Student: The target is a DUF4174 domain-containing protein from Psychromonas: MQYILLLLVMLTTTSCEAQAENLNNISELMWKNRVILLLSSDDDKRNQQLFAKYKEAVIDRDLVWFIVQDTQVISNYQGGISMQFVERTKDTFPLNKYRVLLIGKDGGIKLRAQQLDITELISTIDSMPMRQQEMLQQND

The starting antibody Fv is: VH: QVQLVQSGAEVKKPGASVKVSCKASGYLLADPGIHWVRQAPGQRPEWMGWIALTSDLTKYSQKFQDRVNLTRDTSASTVFMELINLRFEDTAIYYCIRQRPLNPWGQGTLVTVSS VL: EIVLTQSPLSLPVTLGQPASISCRSSQDLSKLKNKNSLNWFQQRPGQSPRRLIYKISNRFSGVPDRFSGSGSGTDFTLRISRVEAEDIGVYYCMQSSELPLTFGQGTRLEIK

Here is the predicted structure of the unmutated complex.
């Protein structure tokens, strides 16, 4: 009886913290991050190497990238990702038509492509008014 | 690692122009921008302007806006500061600075305006 | 624009002793959009400035722990707990809360 109560309390507190910190939908990143969605492919290794090479540029632009597999994702997101994330993302965004999507901080699709091009990605982001205001601010 | 290497010292006459280059290694093309600052002998550093590295955006100090022009050559990973109609009080060391995190500074370029 | 005023402008110290440099801002830096962006730079003789402290109290990478920053609002202090010979140079406060970037007058640190 006492151990079951302690287990239930520990499970409920852990479950609440996990749900509160787990990412369920791309929309939870709105007004915080820009998002790059990539449908998983033979390019996954190359794309991860590009994100690593340009890590400072990714961080400076508040970019979170997701390589979307059948049931899981590969990401630079710093936290838990819910089991429903992949299905919800595929339901919301046209990854079956465009293998690469850039989503702005306002939640809108800003770039649609079949292959990741880091130069095109940076150029697209840095032409946006919100990004240009961020560039004028001196952050550390 | 980002390094900023500036062009060498210059001696100019009043009324002339000077163009100082600042060449970056590393990830310059992905960085947001470069600041330019000058330091006259015995005086505090003074901000002159800023240039974006990935768009056509510049900002200038009100003091310098009519005499300074900031440009870039992305193919050479280089930015330029041009100051026209030089005066004796423009004698200073001119620095380029990586915007984020305000480090490194270039090594400085001494411009001496003398008749 | 934001004016920074340093004191003292000249600071002779004995090796191994502490040193303190004050910086006063014409505006409350905690009330600006890019809050509390008060920096300290060291310029050794013949060298470019190097960043010591950012956002009032954070040491930049590679800066010895004998350097510390403190303050709030309009009043800020750089402290060196034990001055070493390599600390000779000029120290500047600088605000990066808004453009134009502005610097204090500098404090020349010299060994007695």
């Amino acid at each position: 009886m006492q151990y079951i109560l302690l287990l239930l309390v520990m499970l409920t507190t852990t479950s609440c913290e996990a749900q509160a910190e787990n990412l369920n939908n791309i929309s939870e990143l709105m007004w915080k991050n820009r998002v790059i969605l990539l449908l998983s492919s033979d390019d996954d290794k190359r794309n991860q190497q590009l994100f690593a090479k340009y890590k400072e540029a990714v961080i400076d632009r508040d970019l979170v990238w997701f390589i979307v597999q059948d049931t899981q994702v590969i990401s630079n997101y710093q936290g838990g990702i819910s089991m429903q994330f992949v299905e919800r993302t595929k339901d919301t965004f046209p990854l079956n038509k465009y293998r690469v999507l850039l989503i702005g901080k306002d939640g809108g699709i800003k770039l649609r492509a079949q292959q990741l091009d880091i130069t095109e990605l940076i150029s697209t982001i840095d032409s946006m008014p919100m990004r240009q205001q961020e560039m004028l601010q001196q952050n550390d | 690692q980002v390094q900023l290497v500036q062009s060498g010292a210059e001696v100019k006459k009043p009324g002339a122009s000077v163009k100082v280059s600042c060449k970056a290694s590393g990830y310059l093309l992905a960085d947001p921008g470069i600041h330019w600052v000058r330091q006259a002998p015995g005086q505090r550093p003074e901000w002159m302007g800023w240039i974006a590295l990935t768009s056509d955006l510049t900002k200038y100090s009100q003091k310098f806006q009519d005499r300074v022009n900031l440009t870039r050559d992305t193919s050479a990973s280089t930015v330029f500061m041009e100051l026209i109609n030089l005066r004796f009080e423009d004698t200073a060391i001119y620095y380029c600075i990586r915007q984020r995190p305000l480090n490194p500074w270039g090594q400085g370029t001494l411009v001496t305006v003398s008749s | 624009e934001i004016v920074l005023t340093q004191s003292p402008l000249s600071l002779p110290v004995t090796l191994g002793q502490p040193a303190s440099i004050s910086c006063r801002s014409s505006q409350d830096l905690s009330k600006l959009k890019n809050k509390n962006s008060l920096n300290w730079f060291q310029q050794r003789p013949g060298q470019s400035p190097r960043r010591l402290i950012y956002k009032i109290s954070n040491r930049f990478s590679g800066v010895p722990d004998r350097f510390s920053g403190s303050g709030s609002g309009t009043d800020f202090t750089l402290r060196i707990s034990r001055v070493e010979a390599e600390d000779i140079g000029v120290y500047y406060c600088m605000q990066s809360s808004e453009l134009p970037l502005t610097f204090g007058q500098g404090t020349r640190l010299e060994i007695k």

All structures and binding outcomes here are a model's predictions, and none has been measured.

The first variant puts glycine in place of VH Ala30 and phenylalanine in place of VH Leu57, numbering each chain sequentially. What happens?

Tutor: VH Ala30 hydrogen-bonds through its backbone to target Arg61, and VH Leu57 rests against target Gln132 and Leu136. Predicted affinity rises, making this variant the incumbent, the design that further mutations build on. Both new residues keep the same partners. Glycine may ease the backbone's fit, or the ring may cover target Leu136 better, but their contributions cannot be separated.

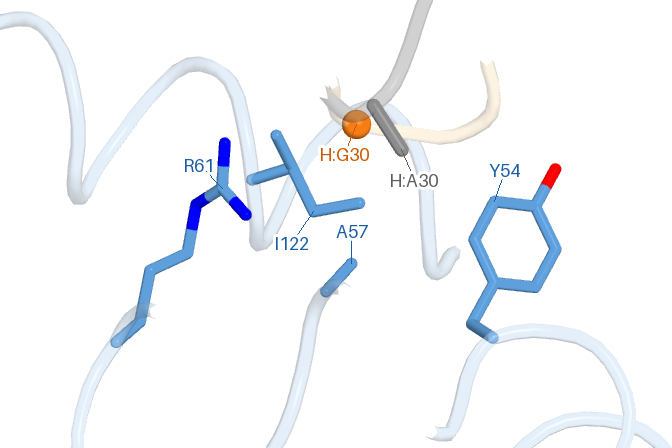
Glycine (orange) in place of VH Ala30 (gray), with target Tyr54, Ala57, Arg61 and Ile122 in blue. Here and below, any dashes link polar atoms that lie close in one sampled model; the text counts only contacts that most of the models share.

Student: What about isoleucine in place of VH Tyr27 and tyrosine in place of VH Ser55?

Tutor: VH Tyr27 grazes target Lys53, while VH Ser55 sits against target Asp126 and hydrogen-bonds to its backbone. Predicted binding is weaker, so the incumbent stays. VH Ile27 has no lasting contact, and VH Tyr55 lies on target Asp126 and Ser127 without the hydrogen bond. The ring may be too bulky beside this helix, though either mutation could be responsible.

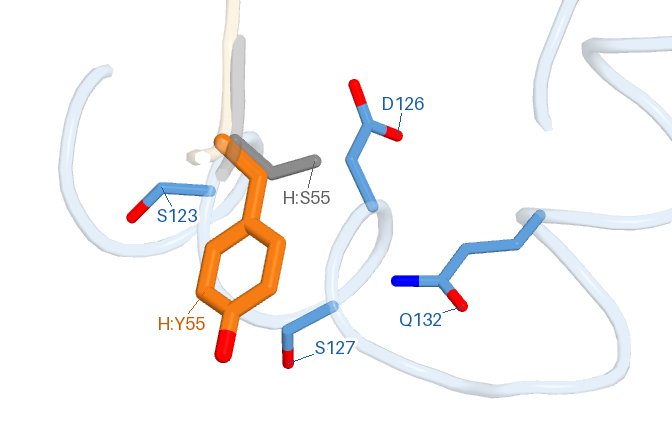
Tyrosine in place of VH Ser55, near target Ser123, Asp126, Ser127 and Gln132.

Student: And serine in place of VH Asp31?

Tutor: The aspartate has no consistent contact with the target. By the model, the variant is less likely to bind, and it is dropped. Serine finds no partner either, and VL Leu101 gains contact with target Asn139, so the contacts do not explain the decline.

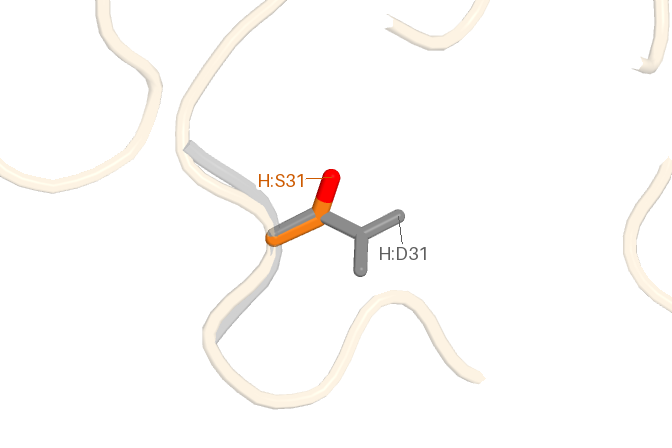
Serine in place of VH Asp31, with no target residue near enough to draw.

Student: How does lysine in place of VH Pro101 fare?

Tutor: This CDR-H3 proline only brushes target Asp140. The predicted effect is positive, and the lysine joins the incumbent. It lies against target Asp140, while neighbouring VH Arg100 gains a salt bridge to target Glu56. Positive charge probably suits these acidic surroundings, and removing proline may let the loop settle differently.

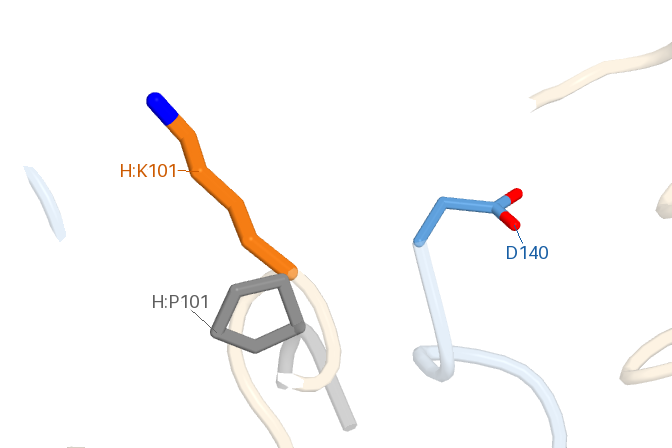
Lysine in place of VH Pro101, beside target Asp140.

Student: What comes of arginine in place of VH Tyr27 with glutamate in place of VH Leu102?

Tutor: In the incumbent, VH Tyr27 has no stable target contact, and VH Leu102 leans on target Asn139. Predicted affinity falls, and neither mutation is kept. Neither new residue engages the target, and VH His35 and Gln99 lose their hydrogen bonds to target Asn139. Glutamate may be unwelcome near the target's acidic end, although the arginine could also matter.

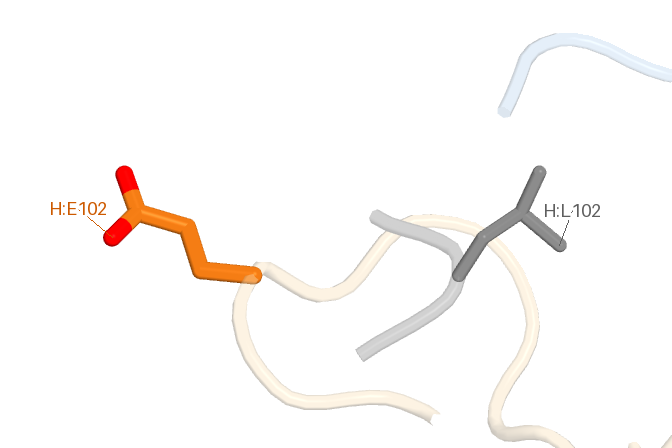
Glutamate in place of VH Leu102, with the old binder overlaid on the new pose and no target residue close enough to draw.

Student: Suppose we have asparagine in place of VH Gly30 and proline in place of VH Ser55?

Tutor: The glycine's backbone hydrogen-bonds to target Arg61, and the serine to the backbone of target Asp126. This variant is far less likely to bind, by the model, and is discarded. VH Asn30 bonds instead to target Glu56 and the Ala57 backbone. VH Pro55 touches target Asp126 without bonding, and VH Thr54 loses its packing against target Ile122 and Asp126. Replacing a flexible residue and adding a rigid one may distort both loops.

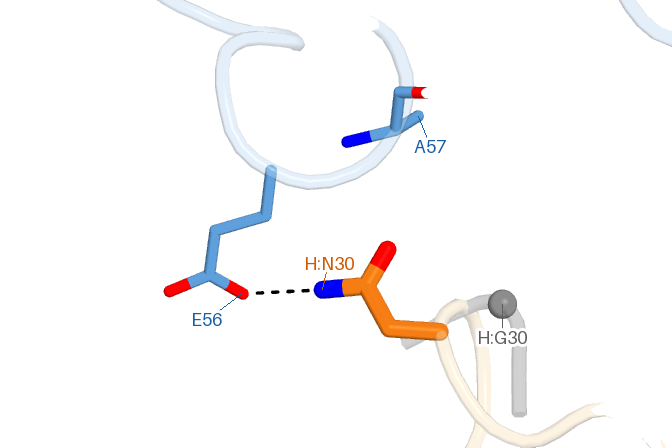
Asparagine in place of VH Gly30, near target Glu56 and Ala57, with the old binder overlaid on the new pose.

Student: What about arginine in place of VH Pro32 and valine in place of VH Ser55?

Tutor: The proline rests on target Met135, and the serine still bonds to the target Asp126 backbone. Predicted binding is stronger, and both mutations carry forward. VH Arg32 keeps the contact with target Met135, reaches Asn139, forms a salt bridge with Asp60 and hydrogen-bonds to the Glu134 and Gln137 backbones. These gains plausibly outweigh the nearby positive charge of target Arg131. VH Val55 gives up the hydrogen bond but fits against target Ser123 and Asp126, so it may contribute too.

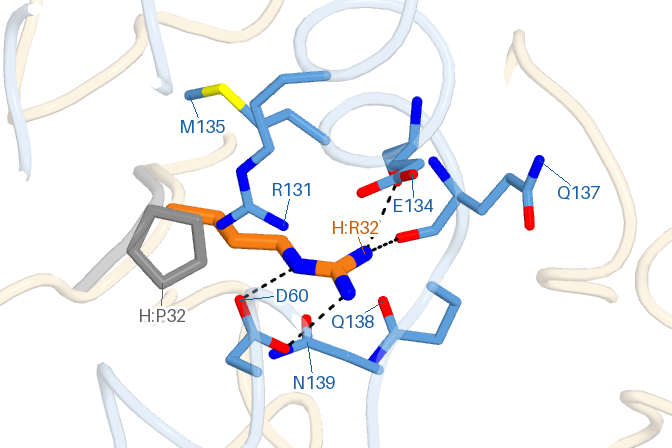
Arginine in place of VH Pro32, among target residues including Asp60, Arg131, Glu134, Met135 and Gln137.

Student: In the light chain, what does asparagine in place of VL Tyr54 do?

Tutor: This framework tyrosine just skims target Asp140. Predicted affinity is about the same, so the incumbent keeps tyrosine. Asparagine does hydrogen-bond to target Asp140, but a bond to a chain end may be worth little more than the bonds to water it replaces.

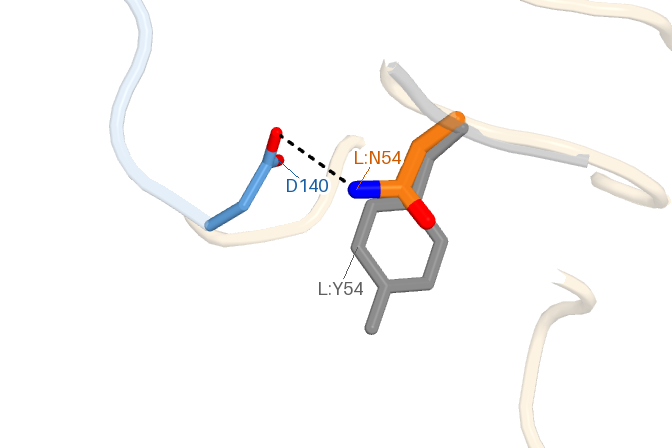
Asparagine in place of VL Tyr54, beside target Asp140.

Student: And threonine in place of VH Lys59, with aspartate in place of VL Asn34?

Tutor: The lysine lies against target Leu136, and the asparagine hydrogen-bonds to the target Gln138 backbone. The predicted effect is neutral, and the incumbent stands. VH Thr59 hardly reaches target Leu136, while VL Asp34 preserves the backbone bond. Both positions may be tolerant, unless opposing effects cancel.

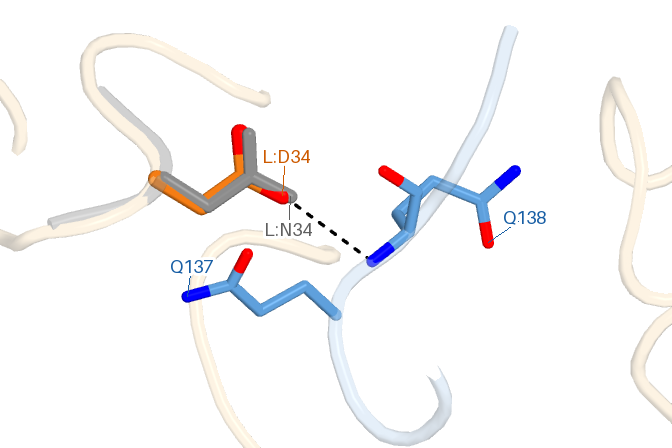
Aspartate in place of VL Asn34, near target Gln137 and Gln138.

Student: What happens with proline in place of VH Arg32 and leucine in place of VH Phe57, both starting residues?

Tutor: The arginine links target Asp60 with the Glu134 and Gln137 backbones, and the phenylalanine covers target Gln132 and Leu136. Predicted affinity falls, so neither reversal is adopted. Proline touches only target Met135, and leucine only target Gln132. Losing the arginine's polar network is a likely cause, perhaps alongside thinner hydrophobic contact.

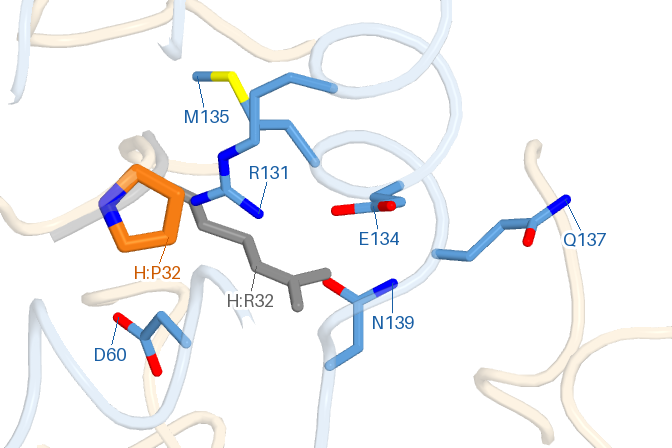
Proline in place of VH Arg32, with target Asp60, Arg131, Glu134, Met135, Gln137 and Asn139.

Student: How about serine in place of VH Val55, again with leucine in place of VH Phe57?

Tutor: Valine contacts target Ser123 and Asp126, and phenylalanine target Gln132 and Leu136. Here the predicted effect is negative, leaving the incumbent unchanged. Serine retains only target Asp126, leucine keeps the ring's partners, and VH Gly30 loses its bond to target Arg61. The larger pair probably fills this stretch better, though which member matters more is unresolved.

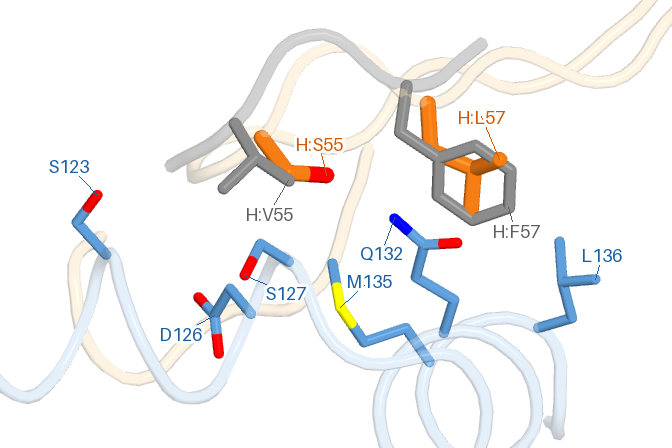
Serine in place of VH Val55 and leucine in place of VH Phe57, near target Ser123, Asp126, Gln132 and Leu136.

Student: What does threonine in place of VH Gln99 do?

Tutor: The glutamine hydrogen-bonds to target Asn139 and the Met135 and Gln137 backbones, while its own backbone bonds to target Gln138. The model makes this variant less likely to bind, so glutamine stays. Threonine only grazes that segment, and the salt bridge from VH Arg100 to target Glu56 disappears. A short, branched side chain apparently cannot reach where glutamine's amide does.

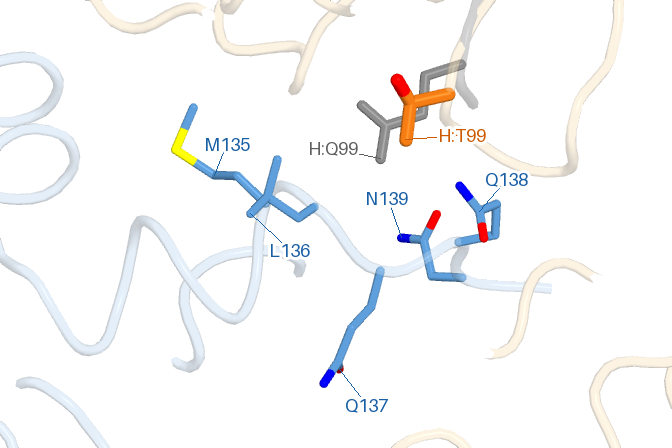
Threonine in place of VH Gln99, beside target Met135 through Asn139.

Student: And phenylalanine in place of VH Leu102?

Tutor: The leucine now sits against target Gln138. Predicted binding is essentially unchanged, and leucine is retained. The ring meets the same residue while nearby hydrogen bonds rearrange, suggesting that either hydrophobic side chain offers adequate support.

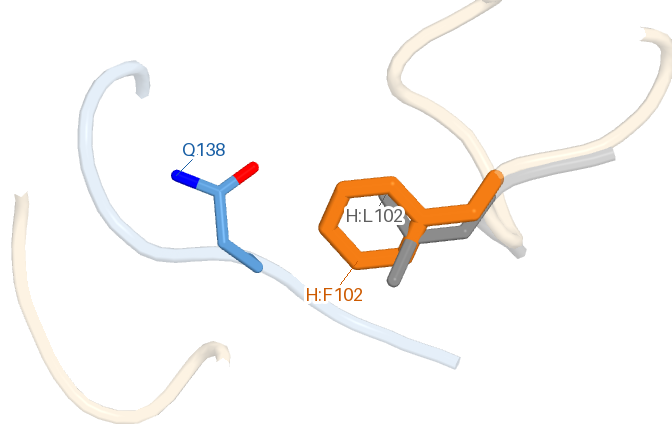
Phenylalanine in place of VH Leu102, beside target Gln138.

Student: What about threonine in place of VL Ser96?

Tutor: This serine also touches target Gln138. Predicted affinity holds roughly level, so the incumbent remains. Threonine keeps that contact, while VL Asn34 loses its bond to the target Gln138 backbone. The extra methyl group seems to fit without a net benefit.

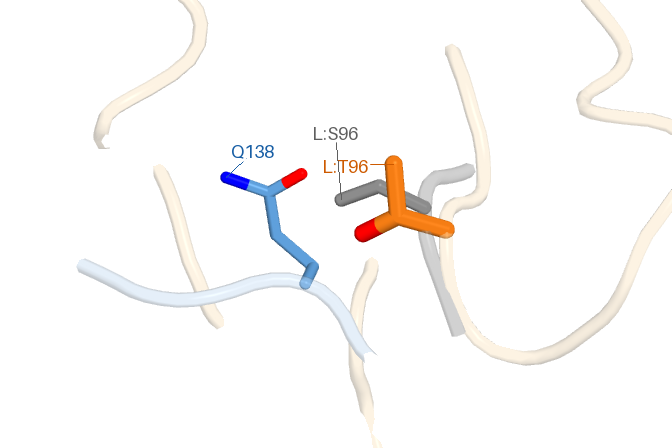
Threonine in place of VL Ser96, beside target Gln138.

Student: How does asparagine in place of VH Gly30 fare with proline in place of VH Arg32?

Tutor: Glycine bonds to target Arg61, and arginine to target Asp60 and the Glu134 and Gln137 backbones. Predicted binding is much weaker, and the variant is set aside. VH Asn30 merely rests on target Glu56, and VH Pro32 on target Met135. CDR-H1 thus loses its polar anchors at both positions, which probably explains the size of the drop.

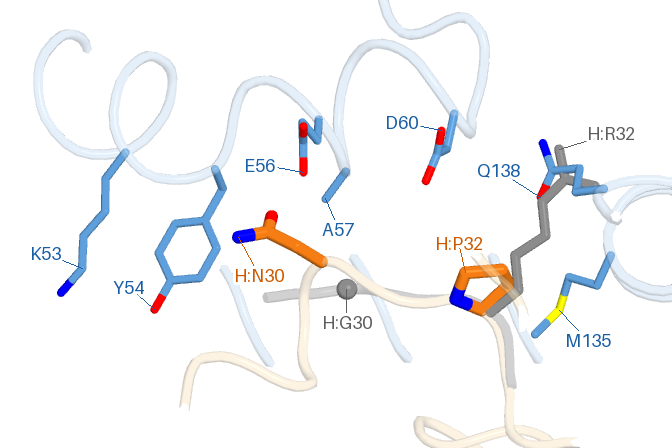
Asparagine in place of VH Gly30 and proline in place of VH Arg32, near target Glu56, Ala57, Asp60 and Met135.

Student: And leucine in place of VH Arg32, alone?

Tutor: Besides its salt bridge and hydrogen bonds, the arginine lies against target Asp60, Met135 and Asn139. Predicted affinity falls, so arginine is kept. Leucine still touches target Asp60 and Asn139, but its side chain cannot make polar bonds. VH Arg100 picks up a salt bridge to target Asp60, seemingly without compensating. This single mutation suggests that arginine's charged, hydrogen-bonding tip matters beyond simple bulk.

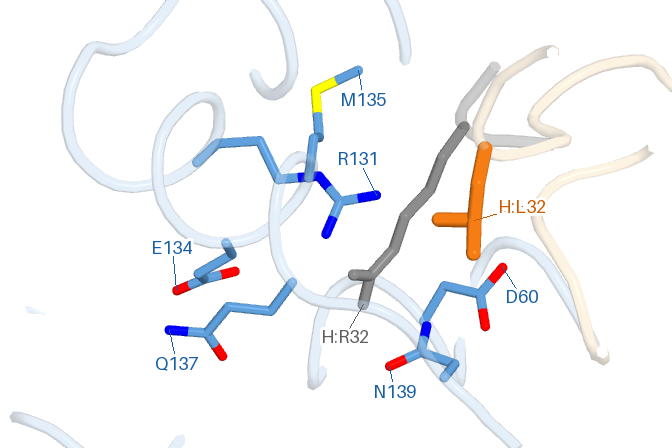
Leucine in place of VH Arg32, with target Asp60, Arg131, Glu134, Met135, Gln137 and Asn139.

Student: Which design is best overall?

Tutor: The incumbent, carrying VH Gly30, Arg32, Val55, Phe57 and Lys101 with VL unchanged, is far more likely to bind than the start, by the model. Its sequence is: VH: QVQLVQSGAEVKKPGASVKVSCKASGYLLGDRGIHWVRQAPGQRPEWMGWIALTVDFTKYSQKFQDRVNLTRDTSASTVFMELINLRFEDTAIYYCIRQRKLNPWGQGTLVTVSS VL: EIVLTQSPLSLPVTLGQPASISCRSSQDLSKLKNKNSLNWFQQRPGQSPRRLIYKISNRFSGVPDRFSGSGSGTDFTLRISRVEAEDIGVYYCMQSSELPLTFGQGTRLEIK

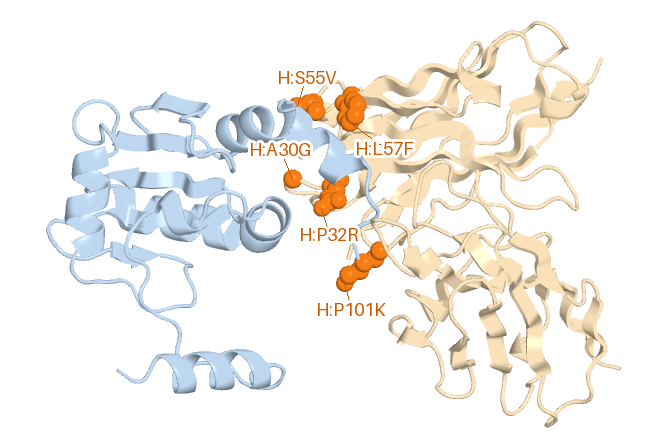
The whole final complex, with the target pale blue, the binder pale orange and side chains that differ from the start as orange spheres.

Student: So what does this target want from a binder?

Tutor: The predictions favor positive side chains facing its acids: VH Arg32 at target Asp60, VH Arg100 at target Glu56, and VH Lys101 and VL Arg51 at target Asp140. They also favor long hydrogen-bonding side chains, VH Arg32 and Gln99, that reach the target backbone between Glu134 and Gln137.

Packing surrounds these bonds. The favored design sets aromatic VH Trp50 and Phe57 against target Leu136, compact VH Thr54 and Val55 against target Asp126, and leucine at VH 102, where phenylalanine also serves, against target Gln138. Small VH Gly30 keeps a backbone bond to target Arg61.

The predictions argue against leucine at VH 32, threonine at VH 99 and, for unclear reasons, serine at VH 31. Asparagine at VH 30, proline at VH 32, tyrosine or proline at VH 55 and glutamate at VH 102 also look best avoided, though that evidence comes only from paired mutations.